# Fitting a minibinder to a Nudix hydrolase

The surface this binder covers has two parts: a largely hydrophobic face of beta strands with a polar rim, and a pocket lined with glycines, aromatics and charged residues. The target is a Nudix hydrolase domain-containing protein from the Patescibacteria group.

Target sequence: MEEKINNRPAIGVATVVVKNKKILIGRDTRKGKDVYGVPGGHWENGESLKECAVREVKEESGIKCDNIKLISVYDFYREDKQKNYVTIGMKADYQSGELKNLKEEGRLEWDWYSVDEALKLNLFPADKILIKRYSSGVIFE

Starting minibinder, 82 residues: SDKLLKKVYRTFRKSGNDYKAPKLVIYYVLSYYYKQEGNKKKAKKYKKKVEELLKEFEEDDDDSDSDDDDDYEDDDDDFFFH

Backbone model:
Amino acid sequence: MEEKINNRPAIGVATVVVKNKKILIGRDTRKGKDVYGVPGGHWENGESLKECAVREVKEESGIKCDNIKLISVYDFYREDKQKNYVTIGMKADYQSGELKNLKEEGRLEWDWYSVDEALKLNLFPADKILIKRYSSGVIFE
Amino acid sequence: SDKLLKKVYRTFRKSGNDYKAPKLVIYYVLSYYYKQEGNKKKAKKYKKKVEELLKEFEEDDDDSDSDDDDDYEDDDDDFFFH
């Protein structure tokens, strides 16, 4: 049996943040092609699922959100990485703060999109699934 | 609770490619979801499923409790947006 260096399954939290019927979407230009997505990241040991969602939204976008509700979970196996992944999707309401669109060498440009506009973007695959579930209300599948 | 969640997290992280392991997280999340929705029967059902599945993965917890500090970073082409 061969040794595998980074074979730890991963859990992530991604959050649809809603303001005035629009959702928060970021644009990442760092890889030479725009990819869009919602705030999110890996779930860290010692935090609740809601705490993870709030933390990732604040860290990446600069805003505070509340009324966190779980709306999605799905799993997938990455053949190229030989890893199990589980993505937990949340819905949250915008509470306060201004979008943080500056500072980093990588470019994350956050703005508010309707669901229809968001679904036309080159979305991260996991985030596309989440946005569709937010729109339809189906949490599992 | 925080204790069940920690156990689910650690067990899943150590499960390698086991095809049943994602169900640990999914069942926990379904229990959480139904508690959120006020459905106590289904919340309890899925919590029981988590506990039963944990037993299938359970080697002695003392053996598994040590190293949860491994480098966890994924490649840039992962499914998580920043």
């Amino acid at each position: 049996m061969e040794e595998k260096i980074n074979n730890r399954p991963a859990i992530g939290v991604a959050t649809v943040v809603v303001k005035n019927k629009k959702i928060l979407i970021g644009r990442d230009t760092r890889k030479g092609k725009d990819v869009y997505g919602v705030p999110g990241g890996h779930w860290e040991n010692g935090e609740s699922l809601k705490e993870c969602a709030v933390r990732e939204v604040k860290e990446e976008s600069g805003i505070k959100c509340d009324n966190i509700k779980l709306i999605s979970v799905y799993d997938f196996y990455r053949e190229d990485k030989q890893k199990n992944y589980v993505t937990i999707g949340m819905k949250a309401d915008y509470q306060s703060g201004e979008l943080k669109n500056l500072k980093e060498e990588g470019r994350l440009e956050w703005d508010w999109y309707s669901v229809d506009e968001a679904l036309k973007l080159n979305l991260f695959p996991a985030d596309k699934i989440l946005i569709k579930r937010y729109s339809s209300g189906v949490i599992f599948e | 609770s925080d204790k069940l969640l920690k156990k689910v997290y650690r067990t899943f992280r150590k499960s390698g490619n086991d095809y049943k392991a994602p169900k640990l997280v999914i069942y926990y999340v379904l229990s959480y979801y139904y508690k959120q929705e006020g459905n106590k029967k289904k919340a309890k059902k899925y919590k029981k499923k988590v506990e039963e599945l944990l037993k299938e993965f359970e080697e002695d917890d003392d053996d598994s409790d040590s190293d949860d500090d491994d480098d966890y970073e994924d490649d840039d082409d992962d499914f998580f947006f920043h």

The binder's helix 1 lies against target R8 to I11, W43 and N45, while helix 2 crosses target L70, V73, D75 and V86. A long acidic tail ends in F79, F80, F81 and H82, which reach toward the pocket.

All structures and binding effects here are a prediction model's best guesses, and none is measured. Each round applies edits to the best design so far, called the parent. Edits are always in the binder, and target residues are labelled as such.

## The helices and the tail tip

Round 1 combines K6M and F12G in helix 1. The short version: much worse predicted binding. F12 rests against target P9, A10, I11, N84 and V86, whereas glycine keeps no lasting contact. M6 finds target R8, and the binder shifts. Losing a large hydrophobic side chain, and putting a flexible glycine in a helix, is the likelier cause, though the edits are not separated.

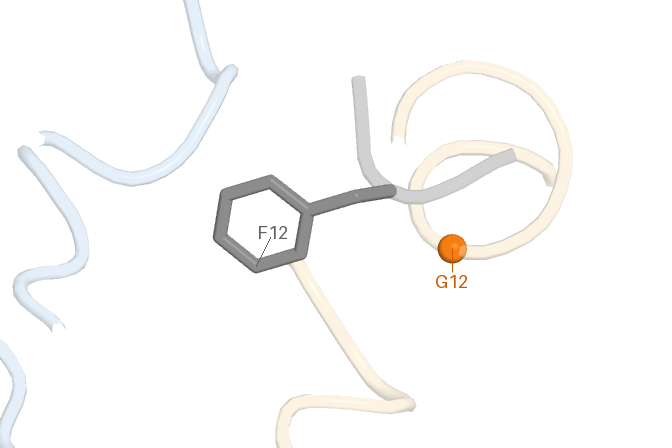
F12G with the parent laid onto the new pose, old side chain gray and new orange; target residues, blue elsewhere, are too distant to draw. Dashes in these pictures mark polar contacts in a single prediction; a bond that most other predictions lack is treated as absent in the text.

Round 2 pairs V25N in helix 2 with F81L in the tail. Predicted binding outlook: strongly negative. In the parent, V25 meets target I11 and V86, and F81 nestles among target residues including Y36, W110 and F124. The variant cannot be placed reliably, so its contacts are unknown. A polar amide plausibly suits the greasy patch under position 25 poorly.

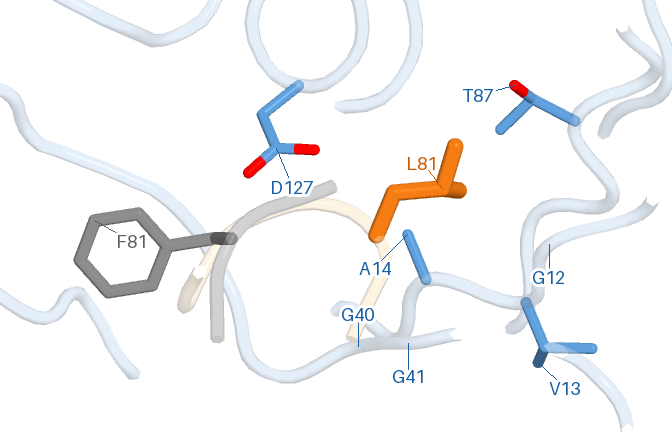
F81L laid onto the parent's pose, near target G12, A14, G40, G41 and T87.

Round 3 brings R13Y, V29A, D68E and H82Q. Going by the model, this set probably impairs binding severely. The parent's R13 and D68 both engage target R8, V29 fits against target L70, V73 and I88, and H82 touches target E60 and L108. No trustworthy complex emerges. Alanine may underfill the hydrophobic patch, but the blame cannot be assigned.

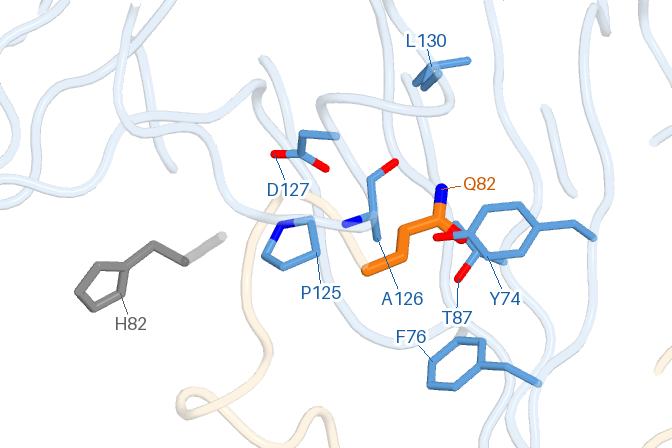
H82Q superimposed on the parent's pose, with target Y74, F76, T87 and D127.

Round 4 makes D74L and F81M in the tail. The modelled grip on the target neither tightens nor loosens appreciably, so the parent stays. Position 74 gives up its hydrogen bond to target H42. In a shifted pose, M81 keeps target F124 but otherwise moves to target R78 and Y85, while F79 picks up target L108. The tail seems able to rearrange and compensate.

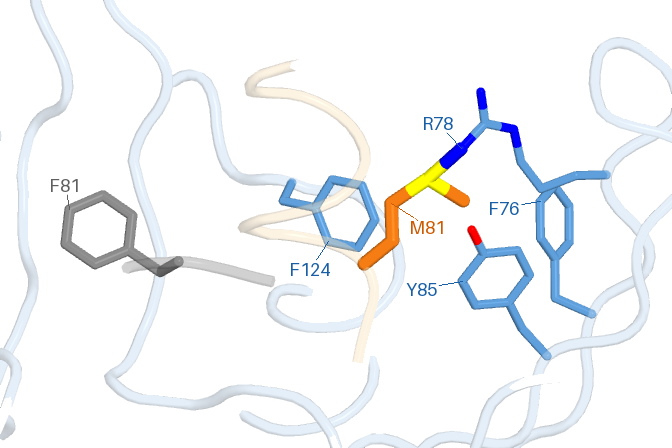
F81M with the parent laid onto the new pose, beside target F76, R78, Y85 and F124.

Round 5 tries F12M, R13E, F79Q and F80G. Basically, these push predicted binding far downward. They remove the rings that meet target P9 to I11 (from F12), target F76 (from F79) and target G12, G41 and H42 (from F80), and they reverse a charge near target R8. With no dependable structure, lost hydrophobic contact is only a reasonable guess.

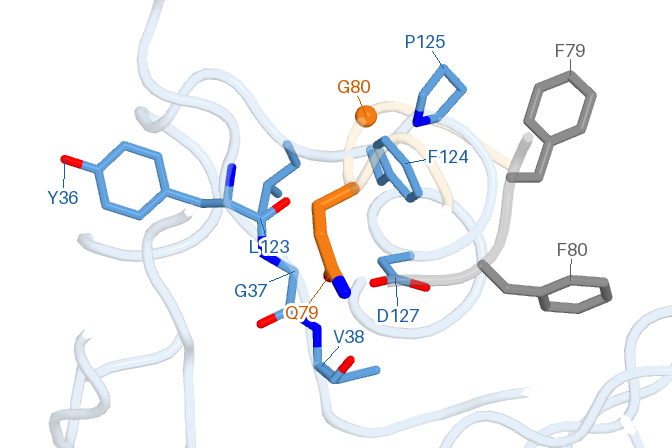
F80G and F79Q laid onto the parent's pose, near target Y36, G37, V38 and F124.

Round 6 introduces R13D, Y72F, D76E and F81E. In simulations of the complex, this variant binds far less favorably than the parent. Beforehand, R13 lies by target R8, Y72 touches target H42 and D76 has no regular partner. The new arrangement is uncertain, but a carboxylate is presumably a poor occupant of the aromatic site that holds F81.

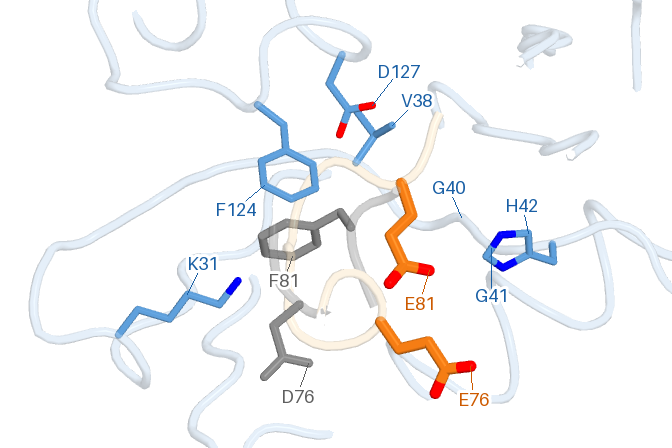
F81E and D76E overlaid on the parent's pose, with target K31, V38, H42, F124 and D127.

Round 7 pairs L5Q in helix 1 with F80Q in the tail. In short, the prediction is better binding, and this becomes the parent. Q5 keeps leucine's contact with target W43. Q80 leaves target G12, G41 and H42, but F79 takes over at target G41, and Y72 gains a hydrogen bond to the backbone of target W43. The benefit may come from the neighbours settling differently, though neither edit can claim it alone.

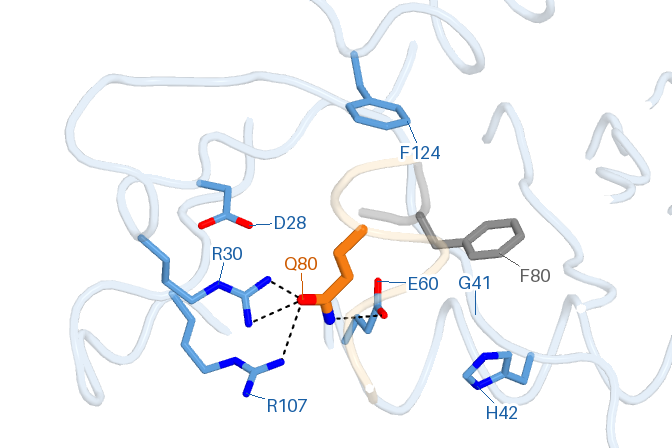
F80Q amid target D28, R30, G41, H42, E60 and F124.

## The strand face and its rim

Round 8 combines K6R in helix 1 with P22R, I26H and Y32R in helix 2. Computed binding outlook: positive, and all four carry forward. P22 already touches target D75 and N84; arginine adds a salt bridge to that aspartate and reaches target P9 and V86. H26 keeps target V73, adds target Y74 and hydrogen bonds to target D75. R6 and R32 make little or no contact in the shifted pose.

An aspartate covered by a binder needs polar partners to replace its water, so supplying them is a plausible explanation. Removing a helical proline could also help.

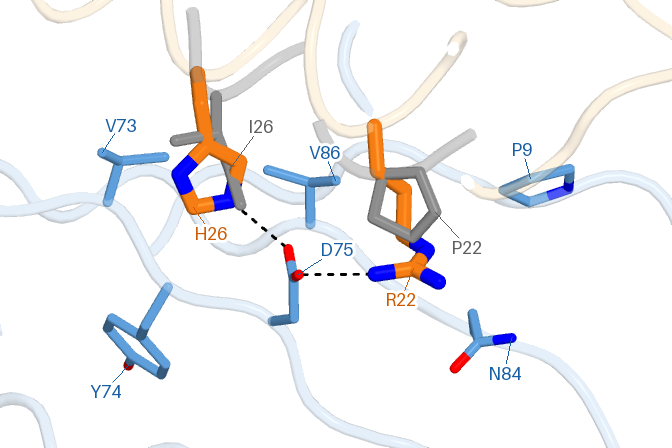
P22R and I26H against target P9, V73, Y74, D75, N84 and V86.

Round 9 makes D61A and D74Y in the tail. By the prediction, these probably make little difference to binding, and neither is kept. Position 61 stays clear of the target either way. Position 74 exchanges a hydrogen bond to target H42 for contact with target A10 and H42, apparently an even trade.

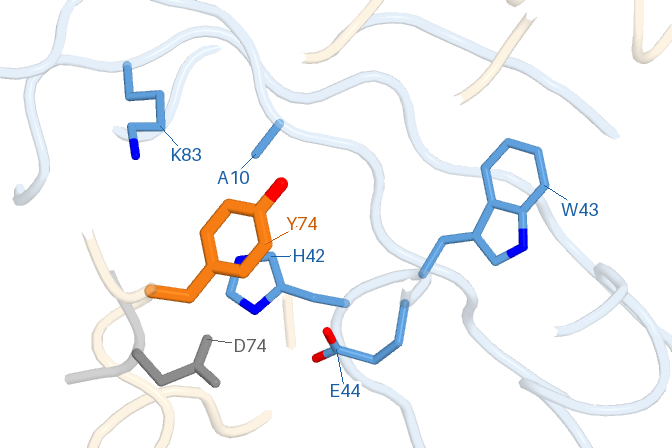
D74Y beside target A10, H42, W43, E44 and K83.

Round 10 tries R13Y together with D74Y. The modelled grip tightens, making this the new parent. R13 has only a backbone hydrogen bond to target R8, whereas Y13 lies against target A10 and I11 and hydrogen bonds to the latter's backbone. Y74 merely grazes target W43.

Since D74Y brings no evident gain in round 9, R13Y is the likelier contributor: tyrosine offers both a ring for nonpolar side chains and a hydroxyl for exposed backbone. It also appears in round 3, with different companions and an earlier parent, so a poor combination need not condemn every edit in it.

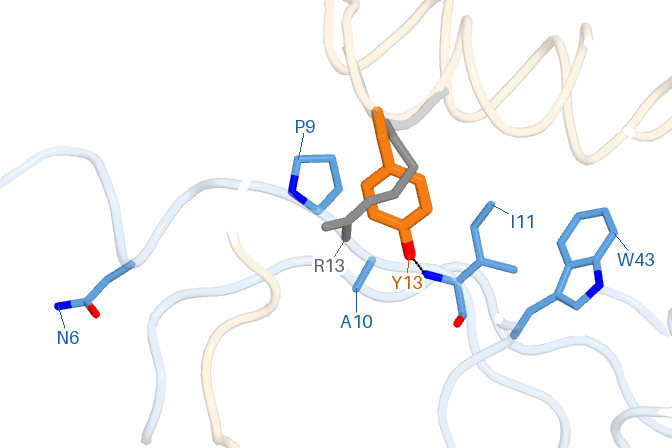
R13Y with target N6, P9, A10, I11 and W43.

## Helix 1 and the W43 loop of the target

Round 11 brings Y9K, Q36F, D75I and F79T. Basically, they drive expected binding sharply down. Y9 spans target W43 to N45 and bonds to that loop's backbone; K9 still reaches target W43 and N45 but loses target E44. F36 abandons target K69 and L70, including a backbone hydrogen bond, and T79 lets go of target G40, G41 and Y85. The binder shifts, and I75's new contact with target H42 apparently cannot offset such widespread losses.

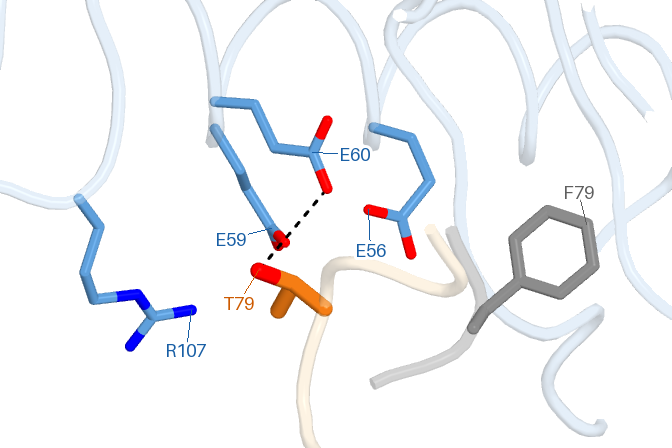
F79T with the parent laid onto the new pose, near target E56, E59, E60 and R107.

Round 12 changes two neighbours in helix 1 with F12M and Y13V. The simulated variant binds much less favorably than the parent. The original rings together cover target P9, A10 and I11, and without them the model finds no convincing placement. Methionine lacks a flat face, and valine is short and cannot hydrogen bond through its side chain, so they probably cover this stretch poorly.

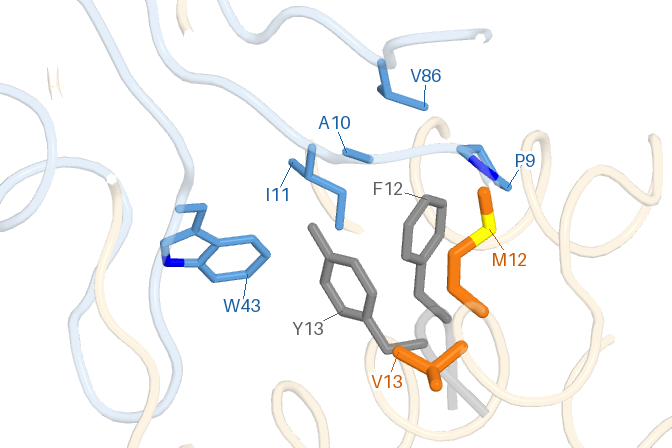
F12M and Y13V laid onto the parent's pose, by target P9, A10, I11, W43 and V86.

## Around target D75 and F124

Round 13 pairs Q5N with R22K. The short version: far weaker predicted binding. Q5 touches target W43 and S48 and hydrogen bonds to the backbone of target E47; asparagine, one carbon shorter, holds none of these. K22 preserves the salt bridge to target D75 but loses target N84 and V86. The pose moves, and Y9 loses contacts too. Reach and shape seem to matter even when polarity and charge are conserved.

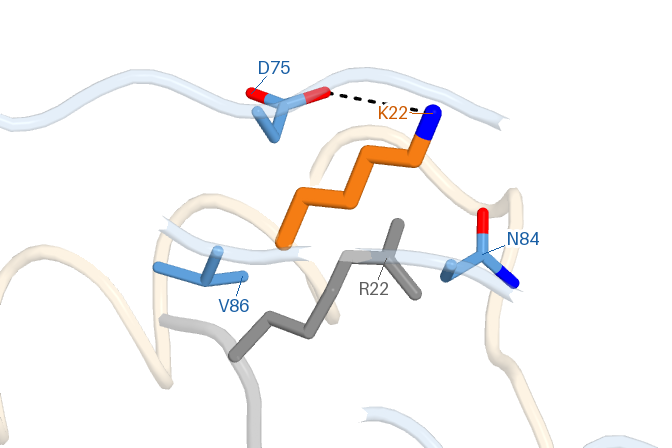
R22K next to target D75, N84 and V86.

Round 14 makes Y13I and Q80R. Modelled binding outlook: very negative. In a shifted pose, I13 sits by target N7 and R8 instead of target A10 and I11. Q80 rests on target F124 in this parent, while R80 only skims that residue and others nearby. Losing tyrosine's fit would agree with round 12, although the arginine may share responsibility.

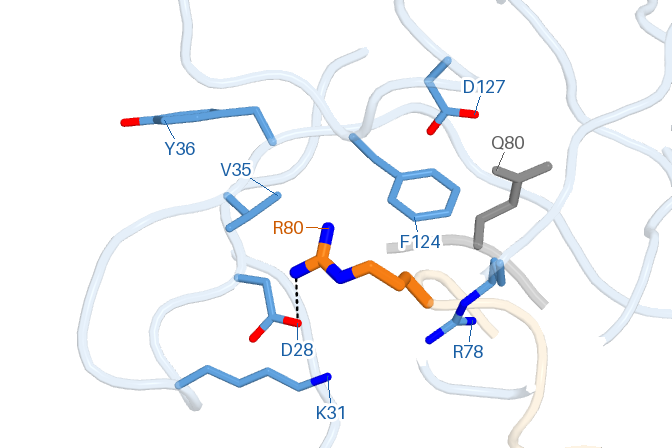
Q80R among target D28, V35, Y36, R78 and F124.

Round 15 combines R22K and H26K in helix 2. These are predicted to impair binding greatly. Both lysines form salt bridges to target D75, and K26 retains histidine's neighbours. However, K22 again loses target N84 and V86, the binder shifts, and Q5 and Y9 come off target W43. R22K is common to this round and round 13, which suggests that arginine's broad guanidinium group supplies something beyond charge.

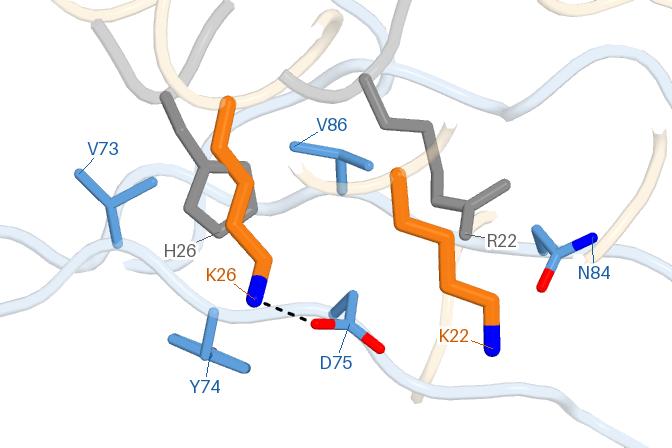
H26K and R22K facing target V73, Y74, D75, N84 and V86.

## The pocket and the neighbouring loop

Round 16 introduces Y9F, R32H, D75Q and F79I. The computed grip loosens a great deal. F9 touches target I11 and W43 but lacks tyrosine's hydrogen bond to the backbone of target N45. I79 only brushes target G40 and G41, where the ring lay snugly. H32 gains target W43, S48 and L49 as the pose shifts, and position 75 stays unengaged. The losses at 9 and 79 presumably outweigh that gain.

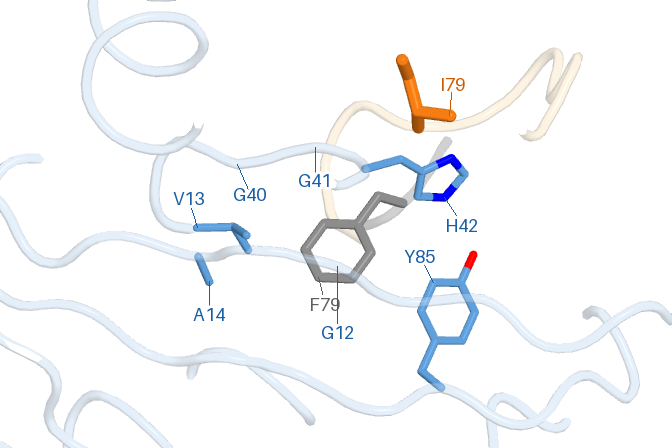
F79I near target G12, A14, G40, G41, H42 and Y85.

Round 17 tries F12L, D78I, Q80F and F81W. In essence, predicted binding goes steeply downward. In the parent, F12 covers target P9 to I11, D78 makes only glancing contacts, Q80 meets target F124, and F81 fills a site including target V35 to V38, L108 and F124. The variant has no reliable pose. Tryptophan may be too bulky or leucine too small, but the contacts cannot settle it.

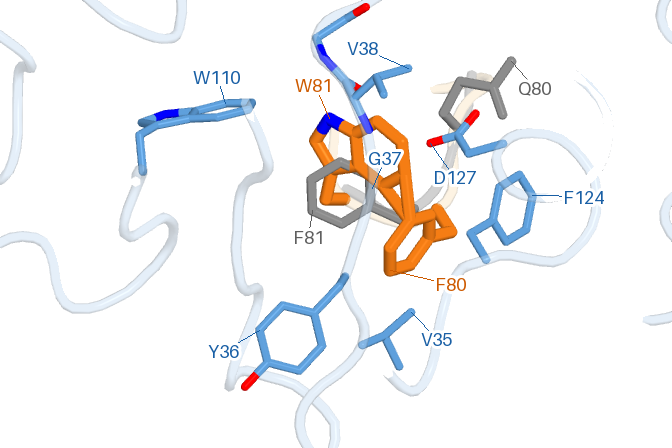
F81W and Q80F laid onto the parent's pose, with target V35, Y36, V38, W110 and F124.

Round 18 brings Q5M, Y9F, Q36E and H82Q. In simulation, the variant binds far less favorably than the parent. M5 and F9 lose the hydrogen bonds to the backbone of target E47 and N45, and E36 moves from target K69 and L70 to target S48 and L49. H82 bonds to target E60 and the backbone of target G40, whereas Q82 just grazes target D28 and K31. Y13 is displaced too, suggesting that these polar contacts help hold the binder in register.

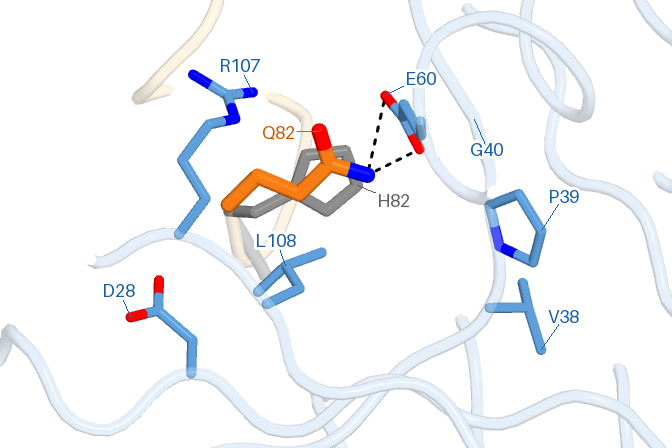
H82Q surrounded by target D28, V38, G40, E60, R107 and L108.

Round 19 applies only Y9F and H82Q. In brief, the prediction is much worse binding. F9 once more loses target E44 and N45 in a shifted pose. Q82 keeps a hydrogen bond to target E60, but not to the backbone of target G40. Every Y9F variant fares badly, which points to the tyrosine hydroxyl, but so does every H82Q variant, and neither edit is tested alone.

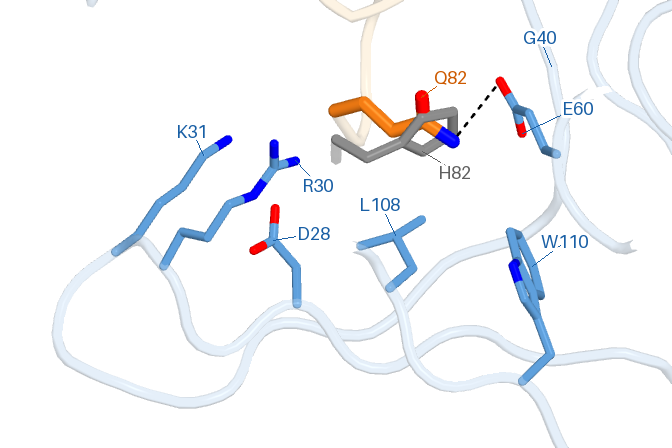
H82Q with target D28, R30, G40, E60, L108 and W110.

## What this surface wants

The best design overall comes from round 10 and is predicted to bind far better than the start, with a confidently modelled interface. It carries L5Q, K6R, R13Y, P22R, I26H, Y32R, D74Y and F80Q.

Final sequence: SDKLQRKVYRTFYKSGNDYKARKLVHYYVLSRYYKQEGNKKKAKKYKKKVEELLKEFEEDDDDSDSDDDDDYEYDDDDFQFH

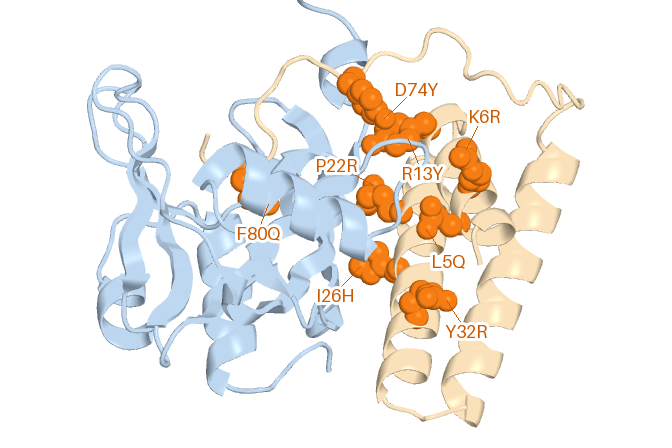
The final complex, with the target pale blue, the binder pale orange and side chains that differ from the start as orange spheres.

Because the edits come in groups, preferences at single positions are inferences. On helix 1, the predictions favor aromatic F12 and Y13 over target P9 to I11, with Q5 and Y9 hydrogen bonding to the backbone of the target's W43 loop. On helix 2, they favor R22 and H26 around target D75, nonpolar V25 and V29 on the strand face, and Q36 reaching the backbone of target L70. In the tail, they favor a ring at 79 against target G40 and G41, a hydrophobic residue at 81 (phenylalanine, with methionine apparently tolerated), and H82 between target G40 and E60. Binder positions 61 and 74 look permissive.

The predictions argue against removing the rings at 12 and 13, dropping the hydroxyl at 9, substituting lysine at 22 or glutamine at 82, and putting an acid at 81. Even for conservative swaps, they favor keeping the reach, shape and backbone hydrogen bonds that appear to fix the binder's pose.